# Fitting a nanobody to an SRPBCC family protein

How can a binder cover exposed hydrophobic side chains while also satisfying the charges and polar groups among them? That is the problem posed by this site on an SRPBCC family protein from Streptomycetaceae, where helices, strands and loops meet. All structures here are predictions, and every effect on binding is judged from their computed interface scores, with nothing measured.

Target sequence, possibly a single domain: MTSSRHTLTRSVVLPAAPADVWSAIGDFHGLGDWHPYVPPSTTDAEDDGIRVFTVEGKVVAREKLLAPVLGVEDHAAYTYTVLDPMLPIADYVATLAVRPHAEGSEVVWSARYESTEEAAAQVEAVFGDGTYGTGLAALQAKFG

Starting nanobody: EVQLVESGGGLVQAGGSLRLSCVASGILDFGSVLAWYRQPPGNERDWVATIWLRRTYYADSVKGRFTVSRDNAKNTLYLQMNSLEPEDTATYYCWDSKREIWGQGTLVTVSS

A model of the two together, with the target as the first chain:
């Protein structure tokens, strides 16, 4: 019954340079260009930092870009929040990042949020495996 | 104003099957996350299965044995439970994210 802070992380190592990987994934509005489960988004009419996802005529997710993290030594990232979340979570903040790795690049997709313990299991399955895991696997196929 | 009513629970032998239904008194939104949770006697509520945008997700403990589905024409969410184990004994609840509502629950008892 009690809500607490949780974290979520998925990662993959890719045999490509960080700049090449970021060129493919670094556009906040371009998630649907590379993620197999995510449709192309539209940009909110009043806030160009919001990406809007629609499936079969229904808005199913809205996400707001927070400040991007400027790259240092081939590190790059952006951070965003989920508006009106469809899962029983609060204060969800996610980061998609690329950093150098000995074998090329490491992509880390992570989040922190508040929820109950039982809801966190749902978040791990739906966002963790379903969104983050699937997207990172697609990058592995693309660059690997 | 919209209510969810679970049914289909009962007593079943280990290895058996049951199908639970969750009927909504109004239209289930396509974009809603619909889920089954369960509360074993004397324990915390656990997430079981979710259906969202035609994709399904399962807790590790039920993968391969349970199947969640929905029938939009009947405003009904289903949980097909196969190969039941005594550890599956619990009250099962359905949940609709858009309305943030729960059903009243249906008891499943799996005897060894």
């Amino acid at each position: 019954m009690t809500s607490s802070r949780h974290t979520l992380t998925r990662s993959v190592v890719l045999p490509a340079a960080p700049a090449d990987v970021w060129s493919a994934i670094g556009d906040f509005h371009g998630l649907g260009d590379w993620h197999p489960y995510v449709p192309p988004s539209t940009t909110d009419a009043e806030d160009d930092g919001i990406r809007v996802f629609t499936v079969e005529g229904k808005v199913v997710a809205r996400e707001k870009l927070l400040a991007p993290v400027l790259g240092v030594e081939d590190h790059a990232a952006y951070t965003y929040t989920v508006l009106d979340p469809m899962l029983p979570i609060a204060d969800y903040v996610a980061t998609l990042a690329v950093r150098p790795h000995a074998e090329g690049s490491e992509v880390v997709w992570s989040a922190r949020y508040e929820s109950t313990e039982e809801a966190a299991a749902q978040v791990e399955a739906v966002f963790g495996d379903g969104t983050y895991g699937t997207g990172l696997a697609a990058l592995q196929a693309k660059f690997g | 104003e919209v209510q969810l009513v679970e049914s289909g629970g009962g007593l079943v032998q280990a290895g058996g099957s049951l199908r639970l239904s969750c009927v909504a008194s109004g239209i289930l939104d396509f974009g809603s996350v619909l889920a089954w949770y369960r509360q074993p006697p004397g324990n915390e509520r656990d997430w079981v299965a979710t259906i969202w945008l035609r994709r399904t997700y399962y807790a590790d403990s039920v993968k391969g044995r349970f199947t969640v589905s929905r029938d939009n024409a009947k405003n009904t969410l289903y949980l097909q439970m196969n190969s039941l184990e005594p550890e599956d004994t619990a009250t099962y609840y359905c949940w609709d994210s858009k309305r943030e509502i729960w059903g009243q629950g249906t008891l499943v008892t799996v005897s060894s």

Numbering is sequential along each chain and follows no antibody scheme. Substitutions are always in the binder. Each candidate is built on and compared with the best design so far, called the reference.

## 1. K98L

What happens when CDR3's K98, which rests against target M86, becomes leucine?

The candidate is predicted to bind better and becomes the reference. L98 keeps the contact, and an uncharged, greasy side chain probably suits methionine better than lysine does.

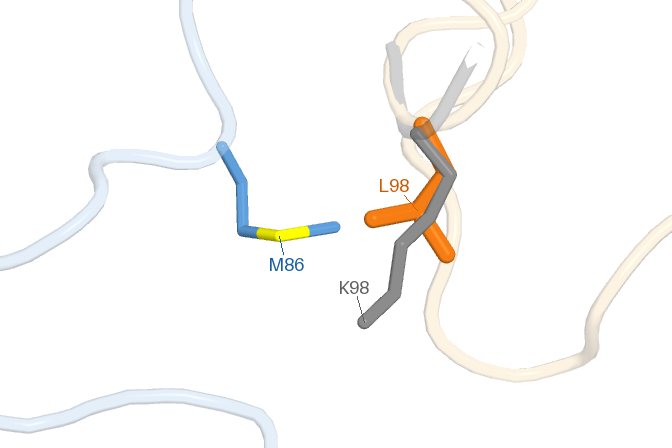
K98L beside target M86, with the old side chain gray, the new one orange and target residues blue. Here and below, any dashes link polar atoms that lie close in one sampled model; the text goes by what most predictions agree on, which may be fewer bonds.

## 2. G31F

CDR1's G31 only grazes target K58, V60 and M86; what does phenylalanine do here?

It is predicted to destabilize the complex greatly. F31 lies against K58 and V60, but neighboring binder F30 loses target V55 and E56, suggesting that the ring displaces part of the loop.

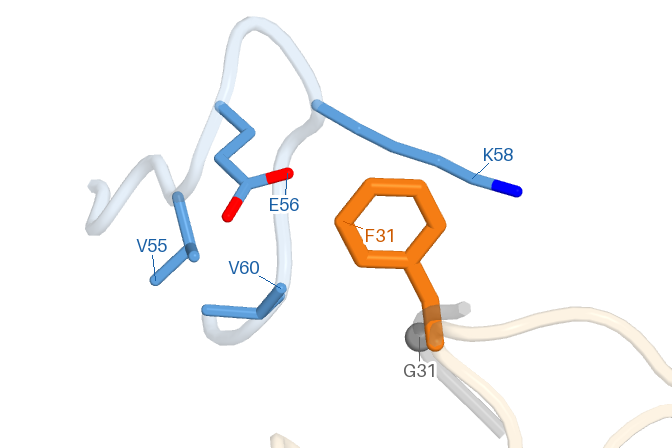
G31F with target V55, E56, K58 and V60.

## 3. S32N/S97I

CDR1's S32 brushes target M86, and CDR3's S97 hydrogen-bonds to that methionine's backbone; how does replacing both fare?

The calculation strongly disfavors the pair and finds no reliable binding mode. Larger side chains may crowd M86, though neither substitution can be singled out.

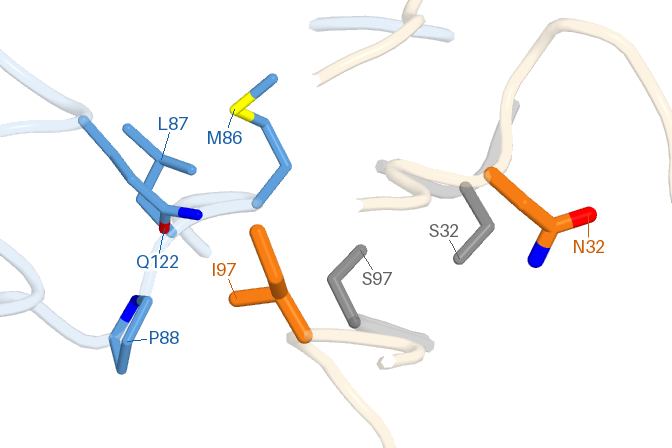
S32N/S97I with target M86, L87, P88 and Q122.

## 4. G31N/L53F

What if G31, lightly touching target K58, V60 and M86, changes along with CDR2's L53, which sits on target V55 and V60?

Predicted binding is much worse, and the binder's placement is uncertain. Both residues grow near V60, so they may compete for space.

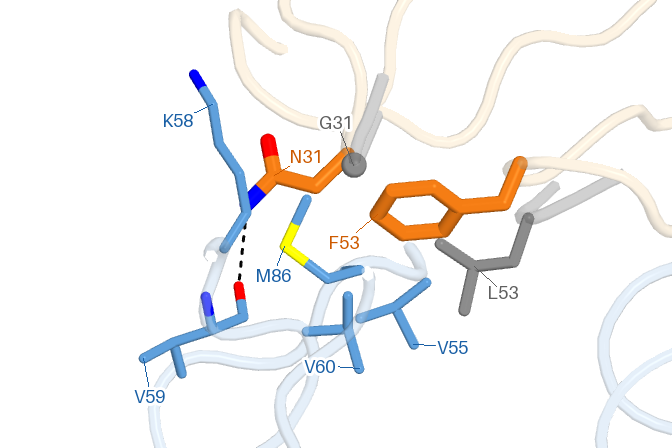
G31N/L53F with target V55, K58, V59, V60 and M86.

## 5. D29N/V33I/S97K

In CDR1, D29 forms a salt bridge with target K58 and V33 contacts target M86 and L87, while S97 bonds to the M86 backbone; what follows when all three change?

The set is predicted to be highly deleterious, with no dependable structure. Neutralizing the aspartate and adding bulk around M86 are both plausible causes.

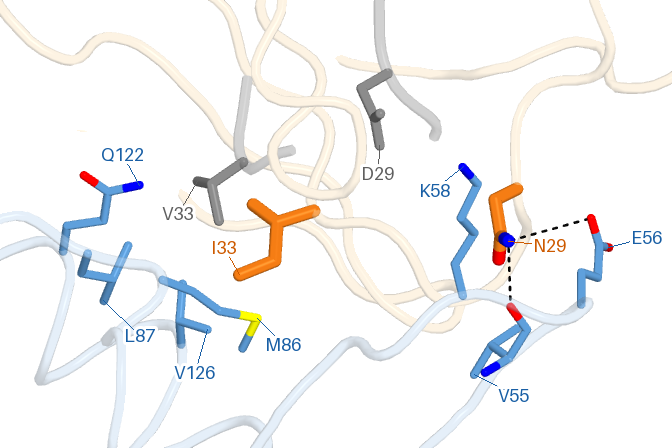
D29N/V33I with target V55, E56, K58, M86, L87, Q122 and V126.

## 6. L53A/Y57H/L98I

How does the interface respond to changing L53, on target V55 and V60, CDR2's Y57, on target A125 and V126, and L98, on target M86?

This candidate is far inferior by the score. I98 retains M86, but A53 keeps only V55, H57 keeps only V126, and binder D29 loses its salt bridge. Binder W52 gains target V60 and F127, and binder R55 bonds to the target G130 backbone, apparently without making up the losses.

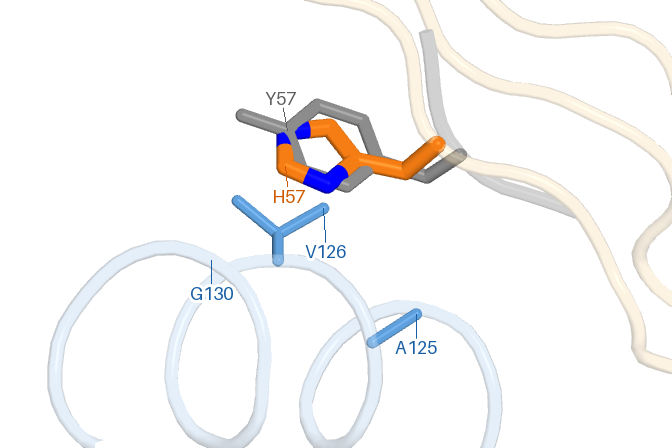
Y57H with target A125, V126 and G130.

## 7. D29Y/L53F/Y57F

What do new aromatic residues bring in place of D29, paired with target K58, L53, on target V55 and V60, and Y57, on target A125 and V126?

The candidate is predicted to bind much worse. F57 and binder R55 gain target G130, but F53 loses V60 and Y29 merely leans on K58. The salt bridge from binder R54 to target E56 also disappears. These losses probably outweigh the gains.

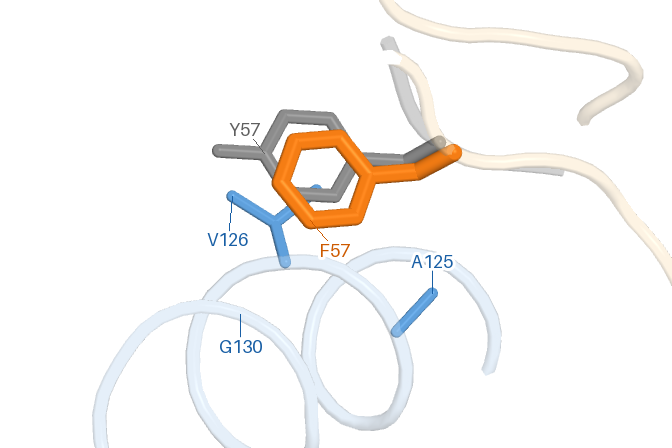
Y57F with target A125, V126 and G130.

## 8. W52M/R54N/R55V

In CDR2, W52 contacts target M86 and V126, R54 pairs with target E56, and R55 lies against target Y37; how does rewriting all three turn out?

The calculation disfavors it heavily and yields no trustworthy complex. A broad ring and two positive charges go together, so their individual importance stays unclear.

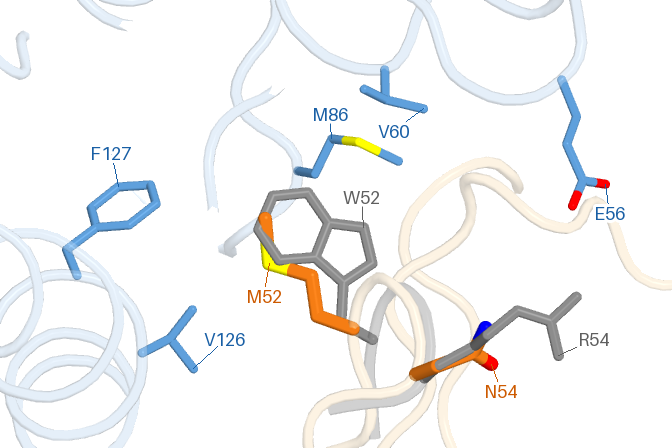
W52M/R54N with target E56, V60, M86, V126 and F127.

## 9. F30Q/L53R/W95R

What comes of polar replacements for F30, on target V55 and E56, L53, on target V55 and V60, and CDR3's W95, on target P88?

They are predicted to destabilize the complex severely, leaving no convincing pose. Burying charged groups against valine and proline is likely costly.

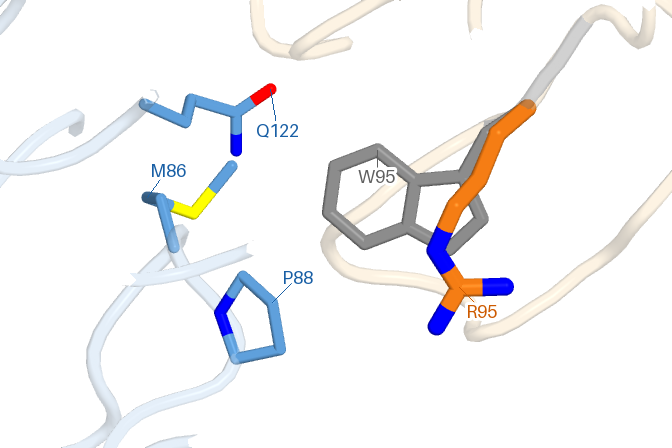
W95R, laid onto the reference's pose, with target M86, P88 and Q122.

## 10. R54Q/R55Q/Y57L

R54 pairs with target E56, R55 touches target Y37, and Y57 covers target A125 and V126; how do two glutamines and a leucine compare?

Predicted binding is worse. L57 retains both partners and Q55 bonds to the target G130 backbone, but Q54 makes no stable contact. Among other shifts, binder D29 loses its salt bridge and framework W47 leaves target A121. Weaker charge pairing may contribute.

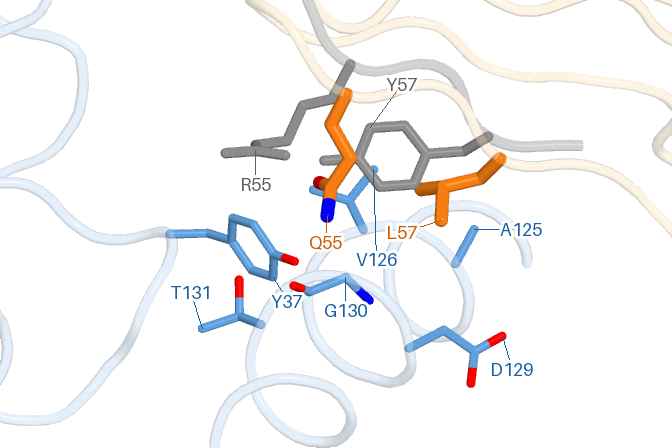
R55Q/Y57L with target Y37, A125, V126, D129, G130 and T131.

## 11. T50S/R54Y/Y57D

CDR2's T50 hydrogen-bonds to target Q122, R54 pairs with target E56, and Y57 covers target A125 and V126; what is the effect of exchanging them?

By the score, the result is far inferior, and no pose is credible. Aspartate seems poorly suited to that nonpolar patch, although the other substitutions may share responsibility.

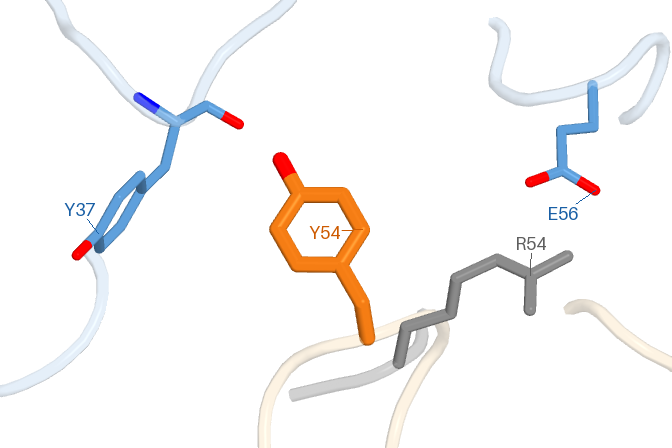
R54Y, laid onto the reference's pose, with target Y37 and E56.

## 12. D29Y

What does tyrosine alone do in place of D29, the salt-bridge partner of target K58?

It is predicted to be strongly deleterious. Y29 hardly reaches K58, which suggests that the charge pair matters. This substitution could by itself account for candidate 7's result.

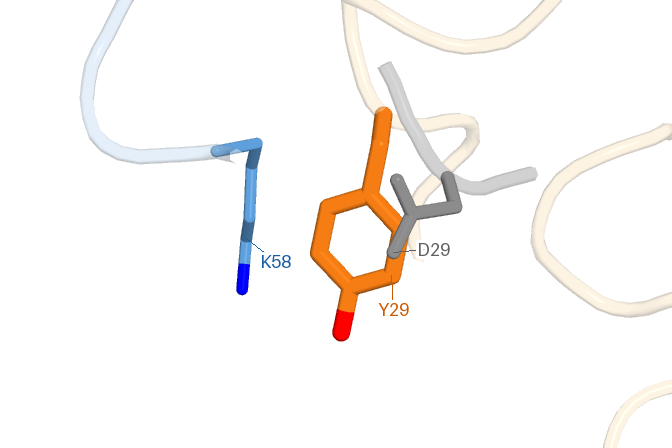
D29Y with target K58.

## 13. D29I/A35P/L53Y

D29 pairs with target K58, CDR1's A35 skims target Q122, and L53 sits on target V55 and V60; how does this triple substitution perform?

The calculation strongly disfavors it and cannot place the binder with confidence. Isoleucine cannot form the salt bridge, and proline may distort the backbone.

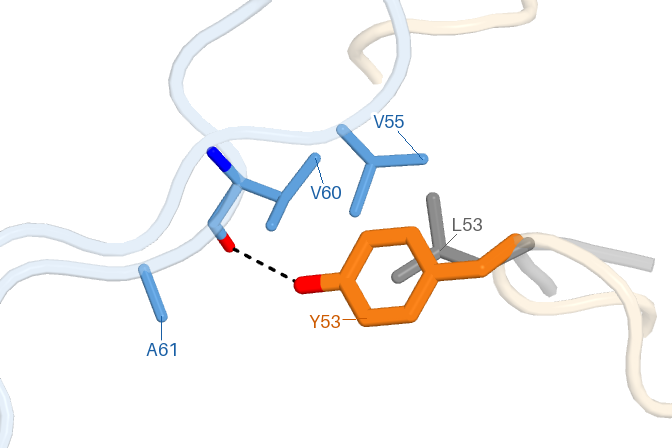
L53Y with target V55, V60 and A61.

## 14. T50V/Y57K

What results from replacing T50, hydrogen-bonded to target Q122, and Y57, which rests on target A125 and V126?

The pair is predicted to bind far worse, with no settled orientation. Valine lacks threonine's hydroxyl and lysine brings charge to a nonpolar patch; either could be responsible.

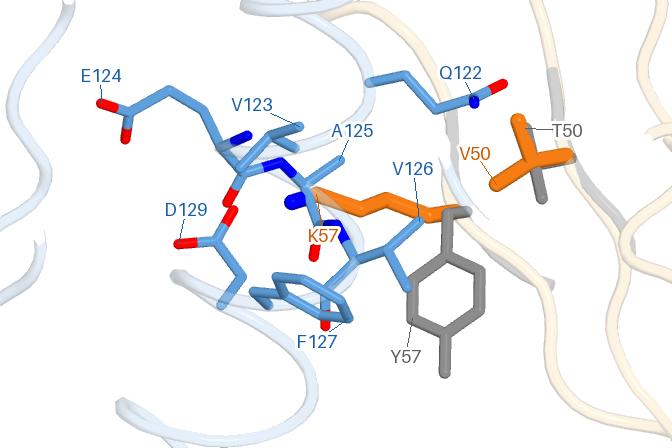
T50V/Y57K, laid onto the reference's pose, with target Q122 through F127 and D129.

## 15. F30V/G31V/S97G

F30 contacts target V55 and E56, G31 grazes target K58, V60 and M86, and S97 bonds to the M86 backbone; what do two valines and a glycine do?

Together they are predicted to stabilize the complex, giving a new reference. V31 settles against K58 and V60, and binder W95 gains target L87, while V30 and G97 touch the target only lightly. Moderate bulk at 31 may fit once its neighbor shrinks, but no substitution is isolated.

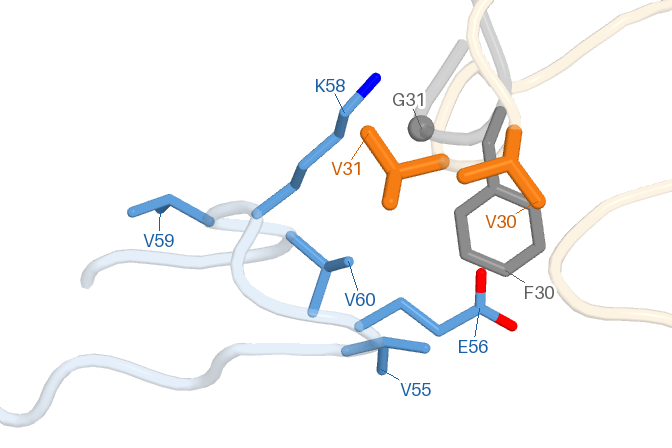
F30V/G31V with target V55, E56, K58, V59 and V60.

## 16. Y57F/E100Q

Y57 covers target A125 and V126, and CDR3's E100 just reaches target P85; what happens without the hydroxyl of one and the charge of the other?

The calculation favors the pair, which is carried forward. Q100 hydrogen-bonds to the backbone of target P85 and M86, plausibly because its amide can donate to carbonyls where glutamate cannot. F57 and binder R55 gain target G130, as in candidate 7, while binder V33 loses target L87. The credit cannot be divided between the substitutions.

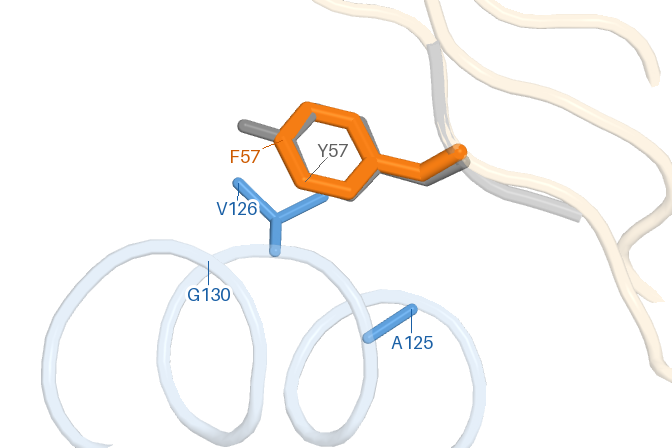
Y57F with target A125, V126 and G130.

## The resulting design

Candidate 16 is the best overall, carrying F30V/G31V/Y57F/S97G/K98L/E100Q. It is predicted to bind far better than the starting nanobody, with a confidently modelled interface.

Final sequence: EVQLVESGGGLVQAGGSLRLSCVASGILDVVSVLAWYRQPPGNERDWVATIWLRRTFYADSVKGRFTVSRDNAKNTLYLQMNSLEPEDTATYYCWDGLRQIWGQGTLVTVSS

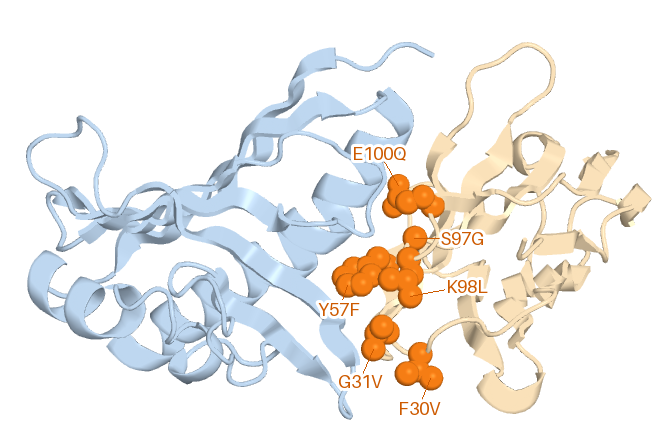
The final complex, with the target pale blue, the binder pale orange and side chains that differ from the start as orange spheres.

## What this target wants

The predictions favor nonpolar cover for the target's M86 to P88 loop, supplied by binder V33, W52, W95 and L98, with an amide at 100 for the loop's backbone. On the target helix around Q122 to V126, they favor aromatic binder residues at 47, 52 and 57, with binder Y37 and T50 hydrogen-bonding to Q122. Binder R55 adds a bond to the target G130 backbone. On the strands, they favor binder D29 opposite target K58, and modest aliphatic side chains at 31 and 53 against target V60.

The calculations argue against losing the charge at binder position 29 or putting phenylalanine at 31. Candidates with larger residues at 97, aromatics at 53, or charges at 53, 57 or 95 also fare poorly, but these warnings are less certain because each comes from combined substitutions.